# Mutating a nanobody against a 2Fe-2S ferredoxin

The target was a 2Fe-2S ferredoxin from Brucellaceae.

Target sequence: MSDAWRSYAGAPENGTVICASSDISDGCTKCLVLRADGKEFPLLLIRRDGILRGFVNACPHQYLPLNYRSDAILSTDGARLLCTAHDATFDVESGKCLSAGLDGLDAVPVADDENGNVVIRERQ

Starting nanobody (VHH), numbered sequentially along the chain: EVQLVESGGGLVQPGRSLTLSCAASGFKVDSNVVGWYRQAPGKQRELVAAILGDKKSYADSVKGRFTISRDNAKNSIYLQMNSLRPEDTALYYCAAFSFAEQPFYWGQGTQVTVSS

Predicted starting complex, target first:
Amino acid sequence: MSDAWRSYAGAPENGTVICASSDISDGCTKCLVLRADGKEFPLLLIRRDGILRGFVNACPHQYLPLNYRSDAILSTDGARLLCTAHDATFDVESGKCLSAGLDGLDAVPVADDENGNVVIRERQ
Amino acid sequence: EVQLVESGGGLVQPGRSLTLSCAASGFKVDSNVVGWYRQAPGKQRELVAAILGDKKSYADSVKGRFTISRDNAKNSIYLQMNSLRPEDTALYYCAAFSFAEQPFYWGQGTQVTVSS
């Protein structure tokens, strides 16, 4: 997994609690903004087929959040994330851009912990 | 209160260079999406360049000619414009986007005119 998410000024520390695990159901996305010390970190969570994934919620075209115009950011089959500010689409599993000429989304290491929370969890 | 103040616009000949500056207050330029937009008469406002963290994005029409940069100590962003063309003539705006607040913040704009 790339460490690109750490280059963001507002990147959270390992172990940061994000939300309850129950706040993000299978087949759903959750967009939220983490704040610390006057800095912002836009986070996109998705759960699909029981697997929780996180990405930096900044479309590489202009770095606007995917849900800039609407929270309807998941394709009908659940396989693609959709940028509502631009026509870019991204693979839910990898974050790779499926539109020509753009970088993918930066992955954020997230996990469900034993206390029923979603946390930032870097691999050891 | 968020404020963005552009400077550095002017009249230049084709092929020449110009540097725009934007001084920000009320937020940190390293924690938000910041960038440059432009609007020519009768056209929609369009992205020129944006910066977030270490990432930069450019409109296709300016790639290789324009460079966005950020000075965190001065809380400022810059646009270096090289090899200017008449079609670069526009009112150039400094802009910021807050992920938490959602509105764009705009400066008043600085005019760049590229003409013989």

All structures and outcomes were computed, and none was measured in the laboratory.

1. The binder mutations p.Phe97Met/p.Ser98Arg/p.Phe104Val scored far below the starting design, which remained the working design. In the binder's CDR3 loop, both phenylalanines had rested against target Leu64 and Tyr68, while Ser98 had hydrogen-bonded to target Glu40. The variant could not be placed reliably on the target. Losing two rings from one hydrophobic patch was a plausible cause, although the long, charged arginine may also have interfered.

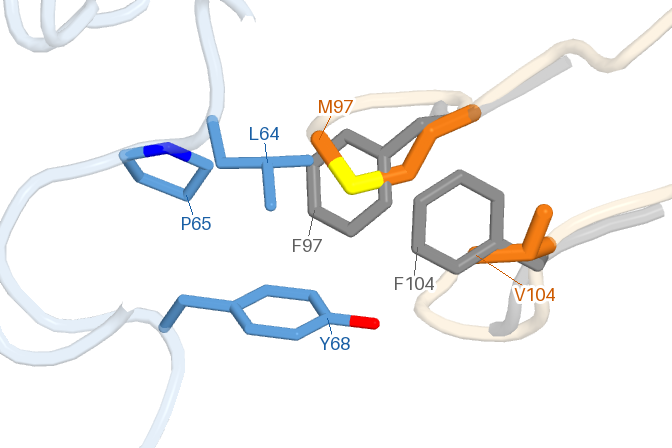
The mutations p.Phe97Met/p.Phe104Val, with old side chains in gray, new ones in orange, and target Leu64, Pro65 and Tyr68 in blue. In every panel, a dashed line is a polar contact in that particular model; the text goes by what most predictions agree on, which may be fewer bonds.

2. Introducing p.Val33Leu/p.Phe99Met/p.Phe104Met was predicted to destabilize the complex greatly, and the set was discarded. Binder Val33 had touched target Tyr63, and binder Phe99 had lain against target Val33, Pro42 and Pro65. No dependable binding geometry emerged. Flexible methionines may have been poor substitutes for flat, rigid rings, but their effect could not be separated from that of the leucine.

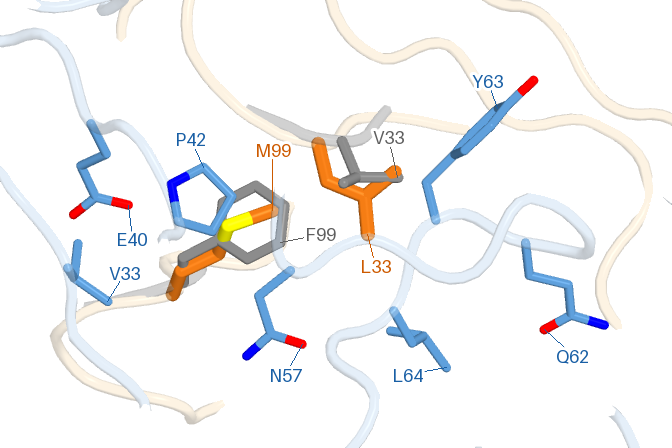
The mutations p.Phe99Met/p.Val33Leu beside target Val33, Pro42 and Tyr63.

3. With p.Ile51Leu/p.Lys56Ala/p.Phe99Met, the binder scored far below the working design, which was retained. In its CDR2 loop, Ile51 had only grazed target Tyr63, and Lys56 had bonded to that residue through its backbone. The new contacts were uncertain. Since neither CDR2 side chain had offered much to the interface, suspicion again fell on removing the ring at position 99.

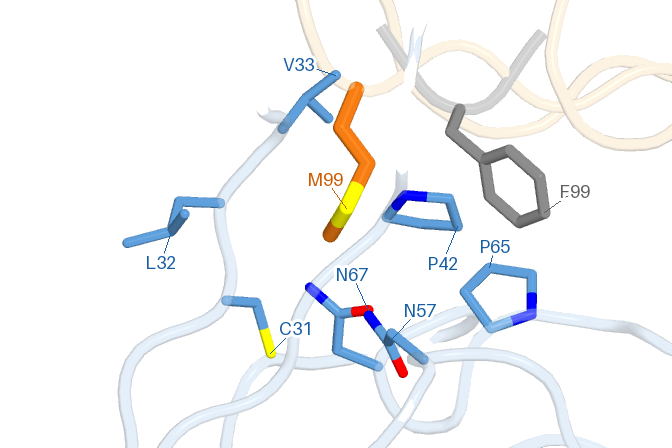
The mutation p.Phe99Met near target Val33, Pro42 and Pro65.

4. The combination p.Asn32His/p.Gly53Ala/p.Phe99Tyr was predicted to stabilize the complex and became the working design. Binder Tyr99 preserved the ring's packing and the backbone hydrogen bond to target Glu40, while its hydroxyl reached the backbone of target Tyr63. Binder Ala53 added a methyl group against target Tyr8, whereas His32 made no lasting contact. The extra bond and the extra packing could each have contributed.

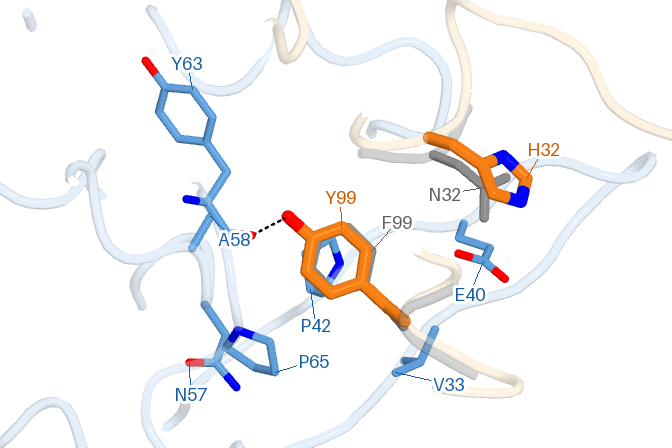
The mutations p.Phe99Tyr/p.Asn32His with target Glu40, Pro42 and Tyr63.

5. The pair p.Lys55Tyr/p.Tyr99Trp scored below the working design and was dropped. Binder Trp99 reproduced the contacts of tyrosine. Binder Tyr55 gained packing against target Tyr8 and Asp106, but replaced the salt bridge to Asp106 with a hydrogen bond. The lost charge pairing may have outweighed the added surface, or the larger ring at position 99 may have fitted less comfortably.

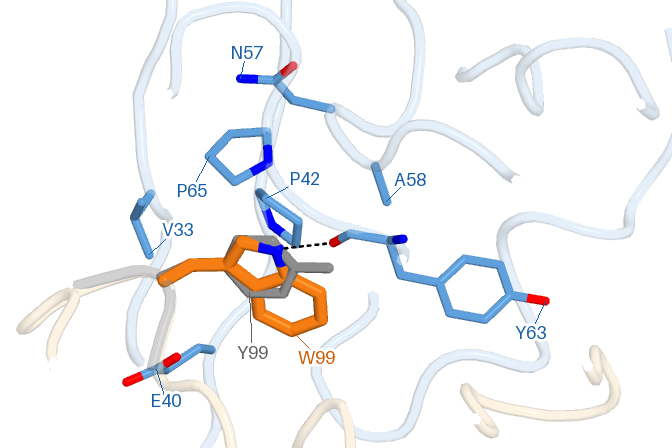
The mutation p.Tyr99Trp among target Val33, Pro42, Tyr63 and Pro65.

6. For p.Ala50Asp/p.Leu52His/p.Ser57Asn, the prediction was severe destabilization, so the working design stood. All three original binder residues had nestled against target Tyr63, with Ser57 also hydrogen-bonding to the backbone of target His61. The variant had no trustworthy orientation. Crowding polar groups around the tyrosine, including a carboxylate that would be costly to bury, probably disrupted this close fit.

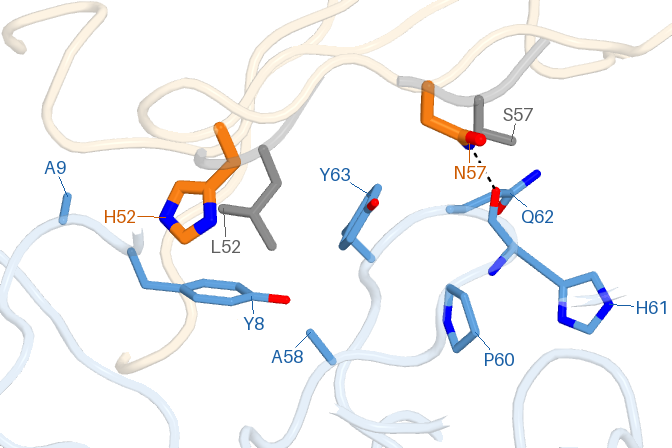
The mutations p.Ser57Asn/p.Leu52His beside target Tyr8, His61 and Tyr63.

7. The variant p.Ile51Val/p.Ala53Thr/p.Tyr99Asn fell far below the working design and was set aside. Its position on the target was unresolved. Asparagine was probably too short and polar to replace binder Tyr99 against target Val33, Pro42 and Pro65, though the branched Thr53 might also have crowded target Tyr8.

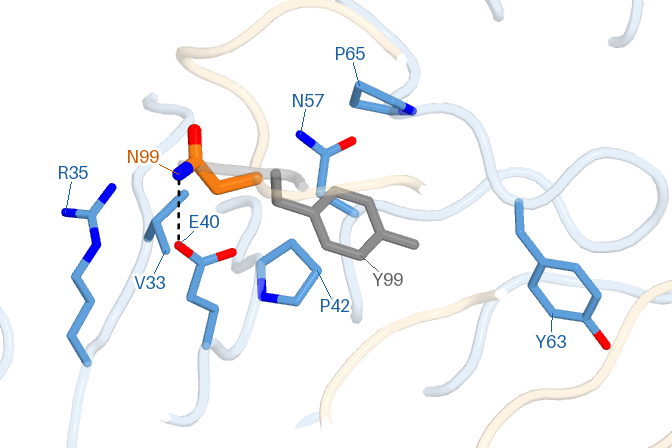
The mutation p.Tyr99Asn near target Val33, Glu40, Pro42 and Pro65.

8. Together, p.Ala50Tyr/p.Ser57Thr/p.Ser98Lys were predicted to destabilize the complex sharply and were not kept. Each enlarged a small binder residue: Ala50 and Ser57 had adjoined target Tyr63, and Ser98 had bonded to target Glu40. Limited room around Tyr63 was a reasonable explanation, but there was no reliable model of the variant complex to confirm it.

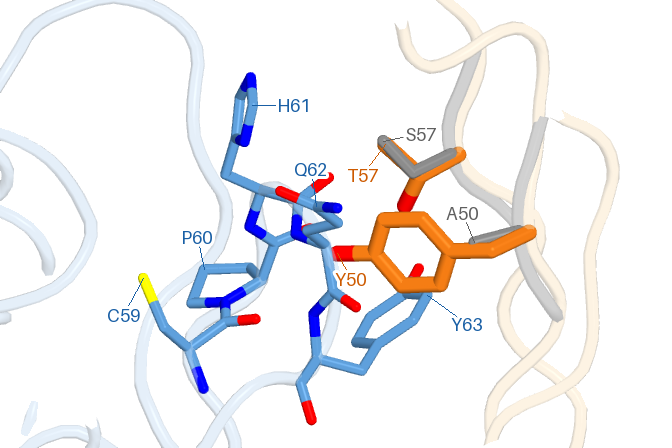
The mutations p.Ala50Tyr/p.Ser57Thr, overlaid on the earlier design's pose, with target His61, Gln62 and Tyr63.

9. The pair p.Ser31Asp/p.Leu52Tyr scored above the working design and was carried forward. Binder Tyr52 retained leucine's contacts with target Tyr8 and Tyr63 and extended to Ala58. Binder Asp31, in CDR1, stayed against target Lys39, now offering an opposite charge, although no salt bridge was seen. Fuller packing, electrostatic attraction or both could have accounted for the gain.

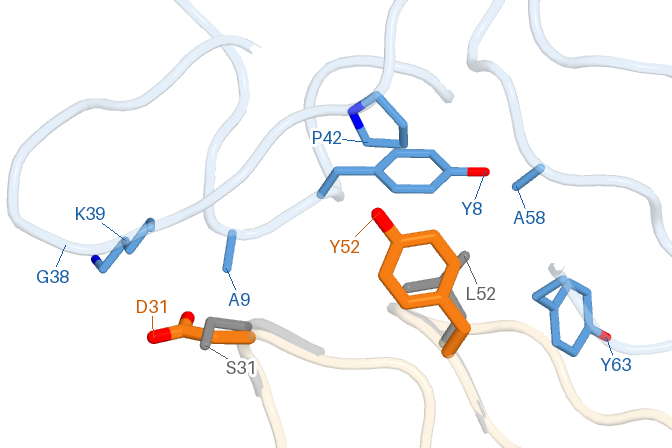
The mutations p.Leu52Tyr/p.Ser31Asp with target Tyr8, Lys39, Ala58 and Tyr63.

10. Applying p.Lys55Asn/p.Tyr99Glu/p.Phe104Leu gave a large predicted destabilization, and the variant was rejected. It could not be positioned with confidence. The mutations removed the binder's charged partner for target Asp106, put an acid where Tyr99 had met nonpolar residues close to target Glu40, and shrank the group facing target Leu64. Any of these could have been costly.

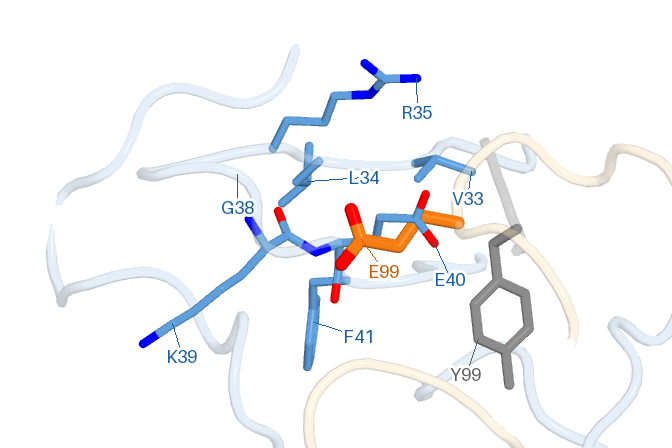
The mutation p.Tyr99Glu, overlaid on the earlier design's pose, near target Val33, Arg35 and Glu40.

11. The set p.Asp30Ile/p.Phe97Tyr/p.Phe104Ile scored about level with the working design and was not adopted. Binder Tyr97 still covered target Leu64, Pro65 and Tyr68, Ile104 lost its hold on Leu64, and position 30 remained peripheral. Elsewhere, binder Asp31 exchanged packing for a salt bridge with target Lys39, and binder Tyr37 lost packing against target Gln62. Gains and losses may have cancelled.

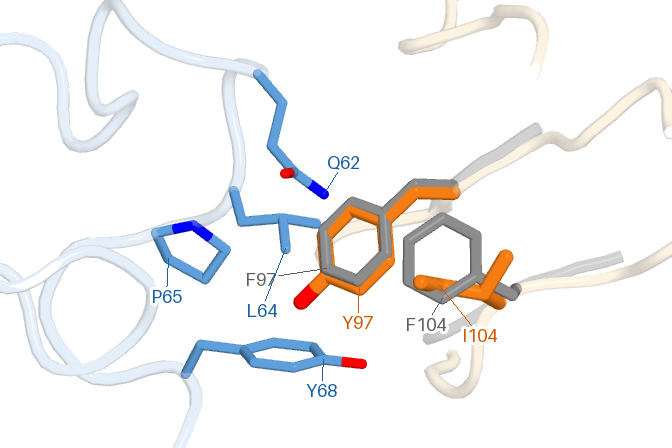
The mutations p.Phe97Tyr/p.Phe104Ile beside target Leu64, Pro65 and Tyr68.

12. The mutations p.Val33Pro/p.Ser98Phe/p.Ala100Val were predicted to stabilize the complex and entered the working design. Binder Pro33 kept the contact with target Tyr63, while Val100 reached target Val33 in addition to Arg35 and Glu40. Binder Phe98 gave up serine's hydrogen bond to Glu40, but binder His32 now supplied one, and both His32 and Tyr99 pressed against that glutamate. The benefit may therefore have come partly from neighbors settling into new contacts.

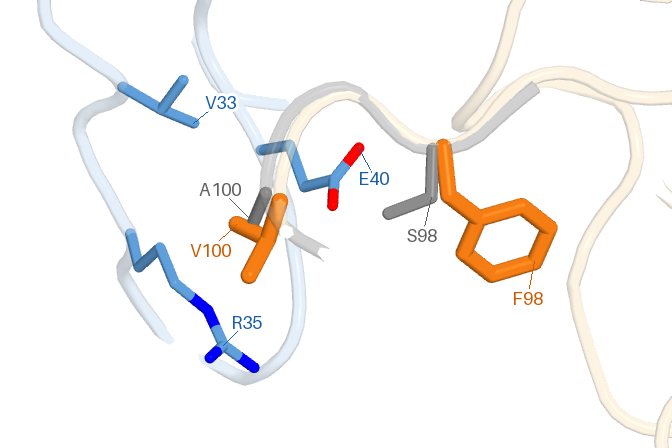
The mutations p.Ala100Val/p.Ser98Phe with target Val33, Arg35 and Glu40.

13. With p.Ala50Val/p.Tyr52Trp, the binder scored below the working design, and neither mutation was retained. Binder Val50 met target Gln62 and Tyr63 as alanine had, Trp52 added target Pro42 and Val56 to its partners, and binder Lys55 gained contact with target Tyr8. These contacts did not explain the decline, although the added bulk might have introduced strain.

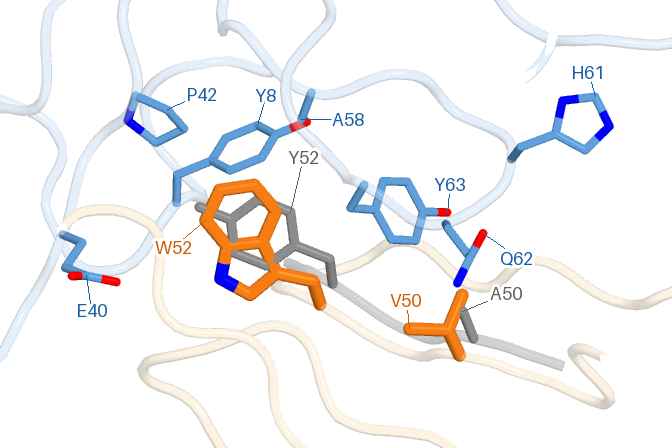
The mutations p.Tyr52Trp/p.Ala50Val among target Tyr8, Pro42, Gln62 and Tyr63.

14. Combining p.Pro33Ala/p.Phe97Tyr was predicted to destabilize the complex, leaving the working design in place. Binder Ala33 only brushed target Gln62 and Tyr63, whereas proline had sat firmly against Tyr63. Binder Tyr97 kept the contacts of phenylalanine, as in trial 11. Reduced packing at position 33 was thus the likelier cause, though it was not tested alone.

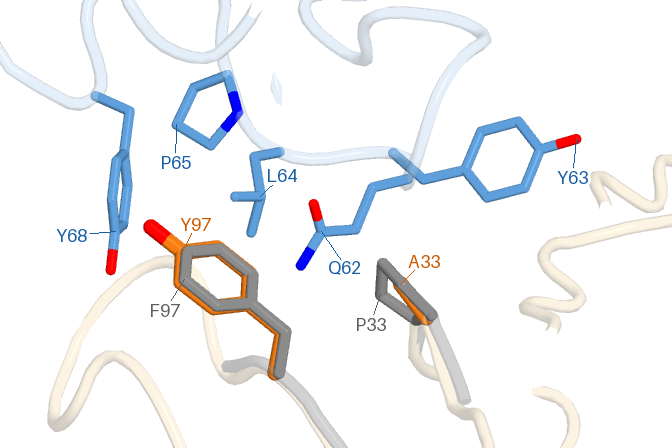
The mutations p.Phe97Tyr/p.Pro33Ala near target Tyr63, Leu64 and Tyr68.

15. The variant p.Tyr52Trp/p.Lys56Arg/p.Phe104Ser scored far below the working design and was abandoned. Binder Trp52 again reached target Pro42, but position 56 lost its backbone hydrogen bond to target Tyr63. The small, polar Ser104 also left target Leu64 without its phenylalanine partner. These two losses may explain why the decline exceeded that in trial 13.

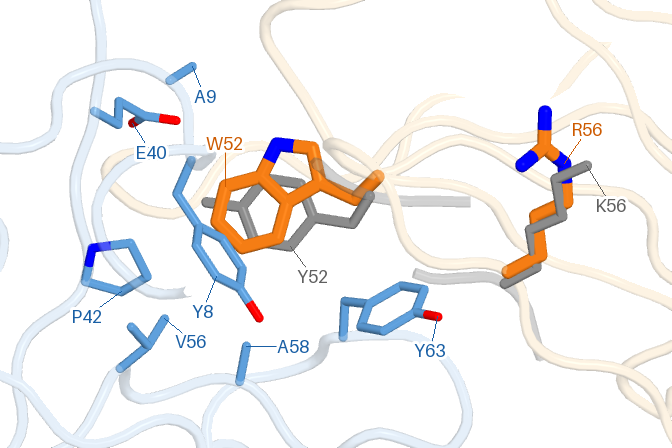
The mutations p.Tyr52Trp/p.Lys56Arg with target Tyr8, Pro42 and Tyr63.

16. After p.Asp30Lys/p.Asp54Asn/p.Gln102Asn, predicted stability was essentially unchanged, and the working design was kept. Binder Lys30 brought a positive charge close to target Lys39, while Asn54, like the aspartate before it, scarcely met target Ser7. Binder Asn102 settled against target Tyr68, and binder Asp31 against target Ala9. This added packing may have offset the repulsion.

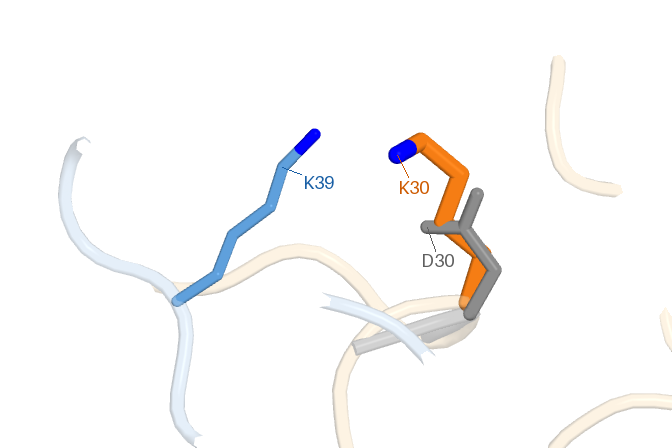
The mutation p.Asp30Lys beside target Lys39.

17. The set p.Lys56Arg/p.Phe98Val/p.Phe104Gln was predicted to destabilize the complex markedly and was discarded. Binder Arg56 kept its backbone bond this time, and Gln104 touched target Leu64 while adding a backbone hydrogen bond to target Tyr68. However, binder His32 lost its grip on target Glu40 and binder Tyr99 lost target Val33, although binder Asp31 gained a bond to the Glu40 backbone. Phe98, despite touching the target as little as its replacement did, may have braced the binder's loops; a polar residue at 104 may also have hurt.

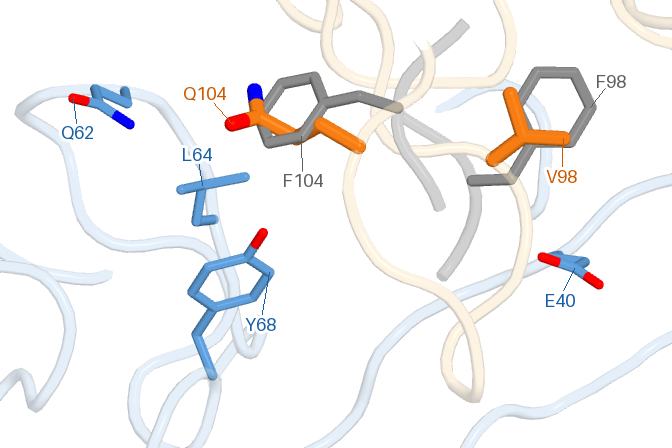
The mutations p.Phe104Gln/p.Phe98Val near target Glu40, Leu64 and Tyr68.

18. The combination p.Asp30Lys/p.Lys56Thr/p.Gln102Asn scored roughly on a par with the working design and did not replace it. As in trial 16, binder Lys30 approached the like charge of target Lys39, while packing appeared at target Tyr68 and Ala9. Binder Thr56 preserved the hydrogen bond to target Tyr63, consistent with a backbone interaction that did not require lysine.

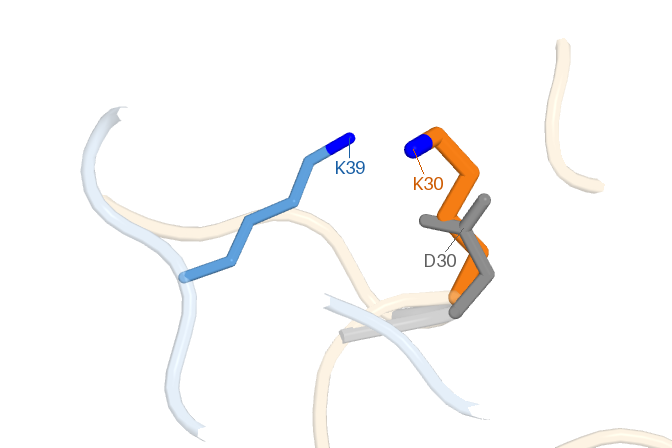
The mutation p.Asp30Lys shown with target Lys39.

The best design was the one reached in trial 12, which scored far above the start and had a confidently predicted interface. It combined the mutations of trials 4, 9 and 12: p.Ser31Asp/p.Asn32His/p.Val33Pro/p.Leu52Tyr/p.Gly53Ala/p.Ser98Phe/p.Phe99Tyr/p.Ala100Val.

Final sequence: EVQLVESGGGLVQPGRSLTLSCAASGFKVDDHPVGWYRQAPGKQRELVAAIYADKKSYADSVKGRFTISRDNAKNSIYLQMNSLRPEDTALYYCAAFFYVEQPFYWGQGTQVTVSS

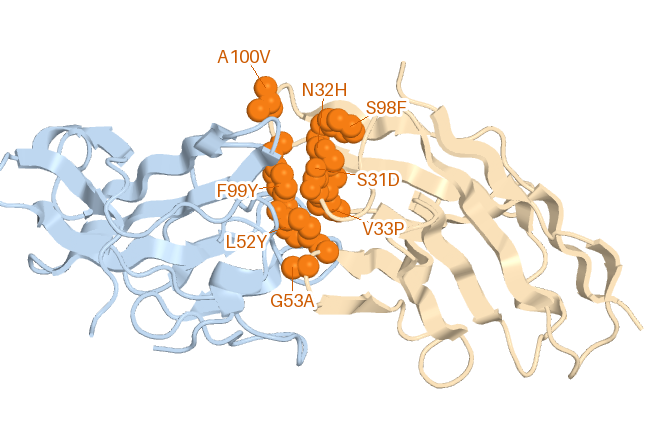
The whole final complex, with the target in pale blue, the binder in pale orange, and side chains that differ from the start as orange spheres.

The predictions favored a binder that enclosed target Tyr63 closely, with proline at 33, small residues at 50 and 57, and tyrosine at 52. Nearby, binder Ala53 met target Tyr8, binder Lys55 paired with target Asp106, and the framework residues Tyr37 and Leu47 held target Gln62. In CDR3, they favored tyrosine at 99, whose ring covered target Val33, Pro42 and Pro65 while its hydroxyl bonded to the target backbone. Valine at 100 extended that surface, and a ring at 97 with a bulky hydrophobic residue at 104 suited the patch around target Leu64. Binder Asp31 and His32 complemented target Lys39 and Glu40, perhaps with support from Phe98.

The predictions disfavored sets that removed the ring at binder position 99, enlarged 50 or 57, removed the charge at 55, or placed alanine at 33, tryptophan at 52, arginine at 56 or a polar residue at 104. Positions 30, 54 and 102 tolerated the changes tried. Because mutations were always made in groups, each single-position preference remained an inference.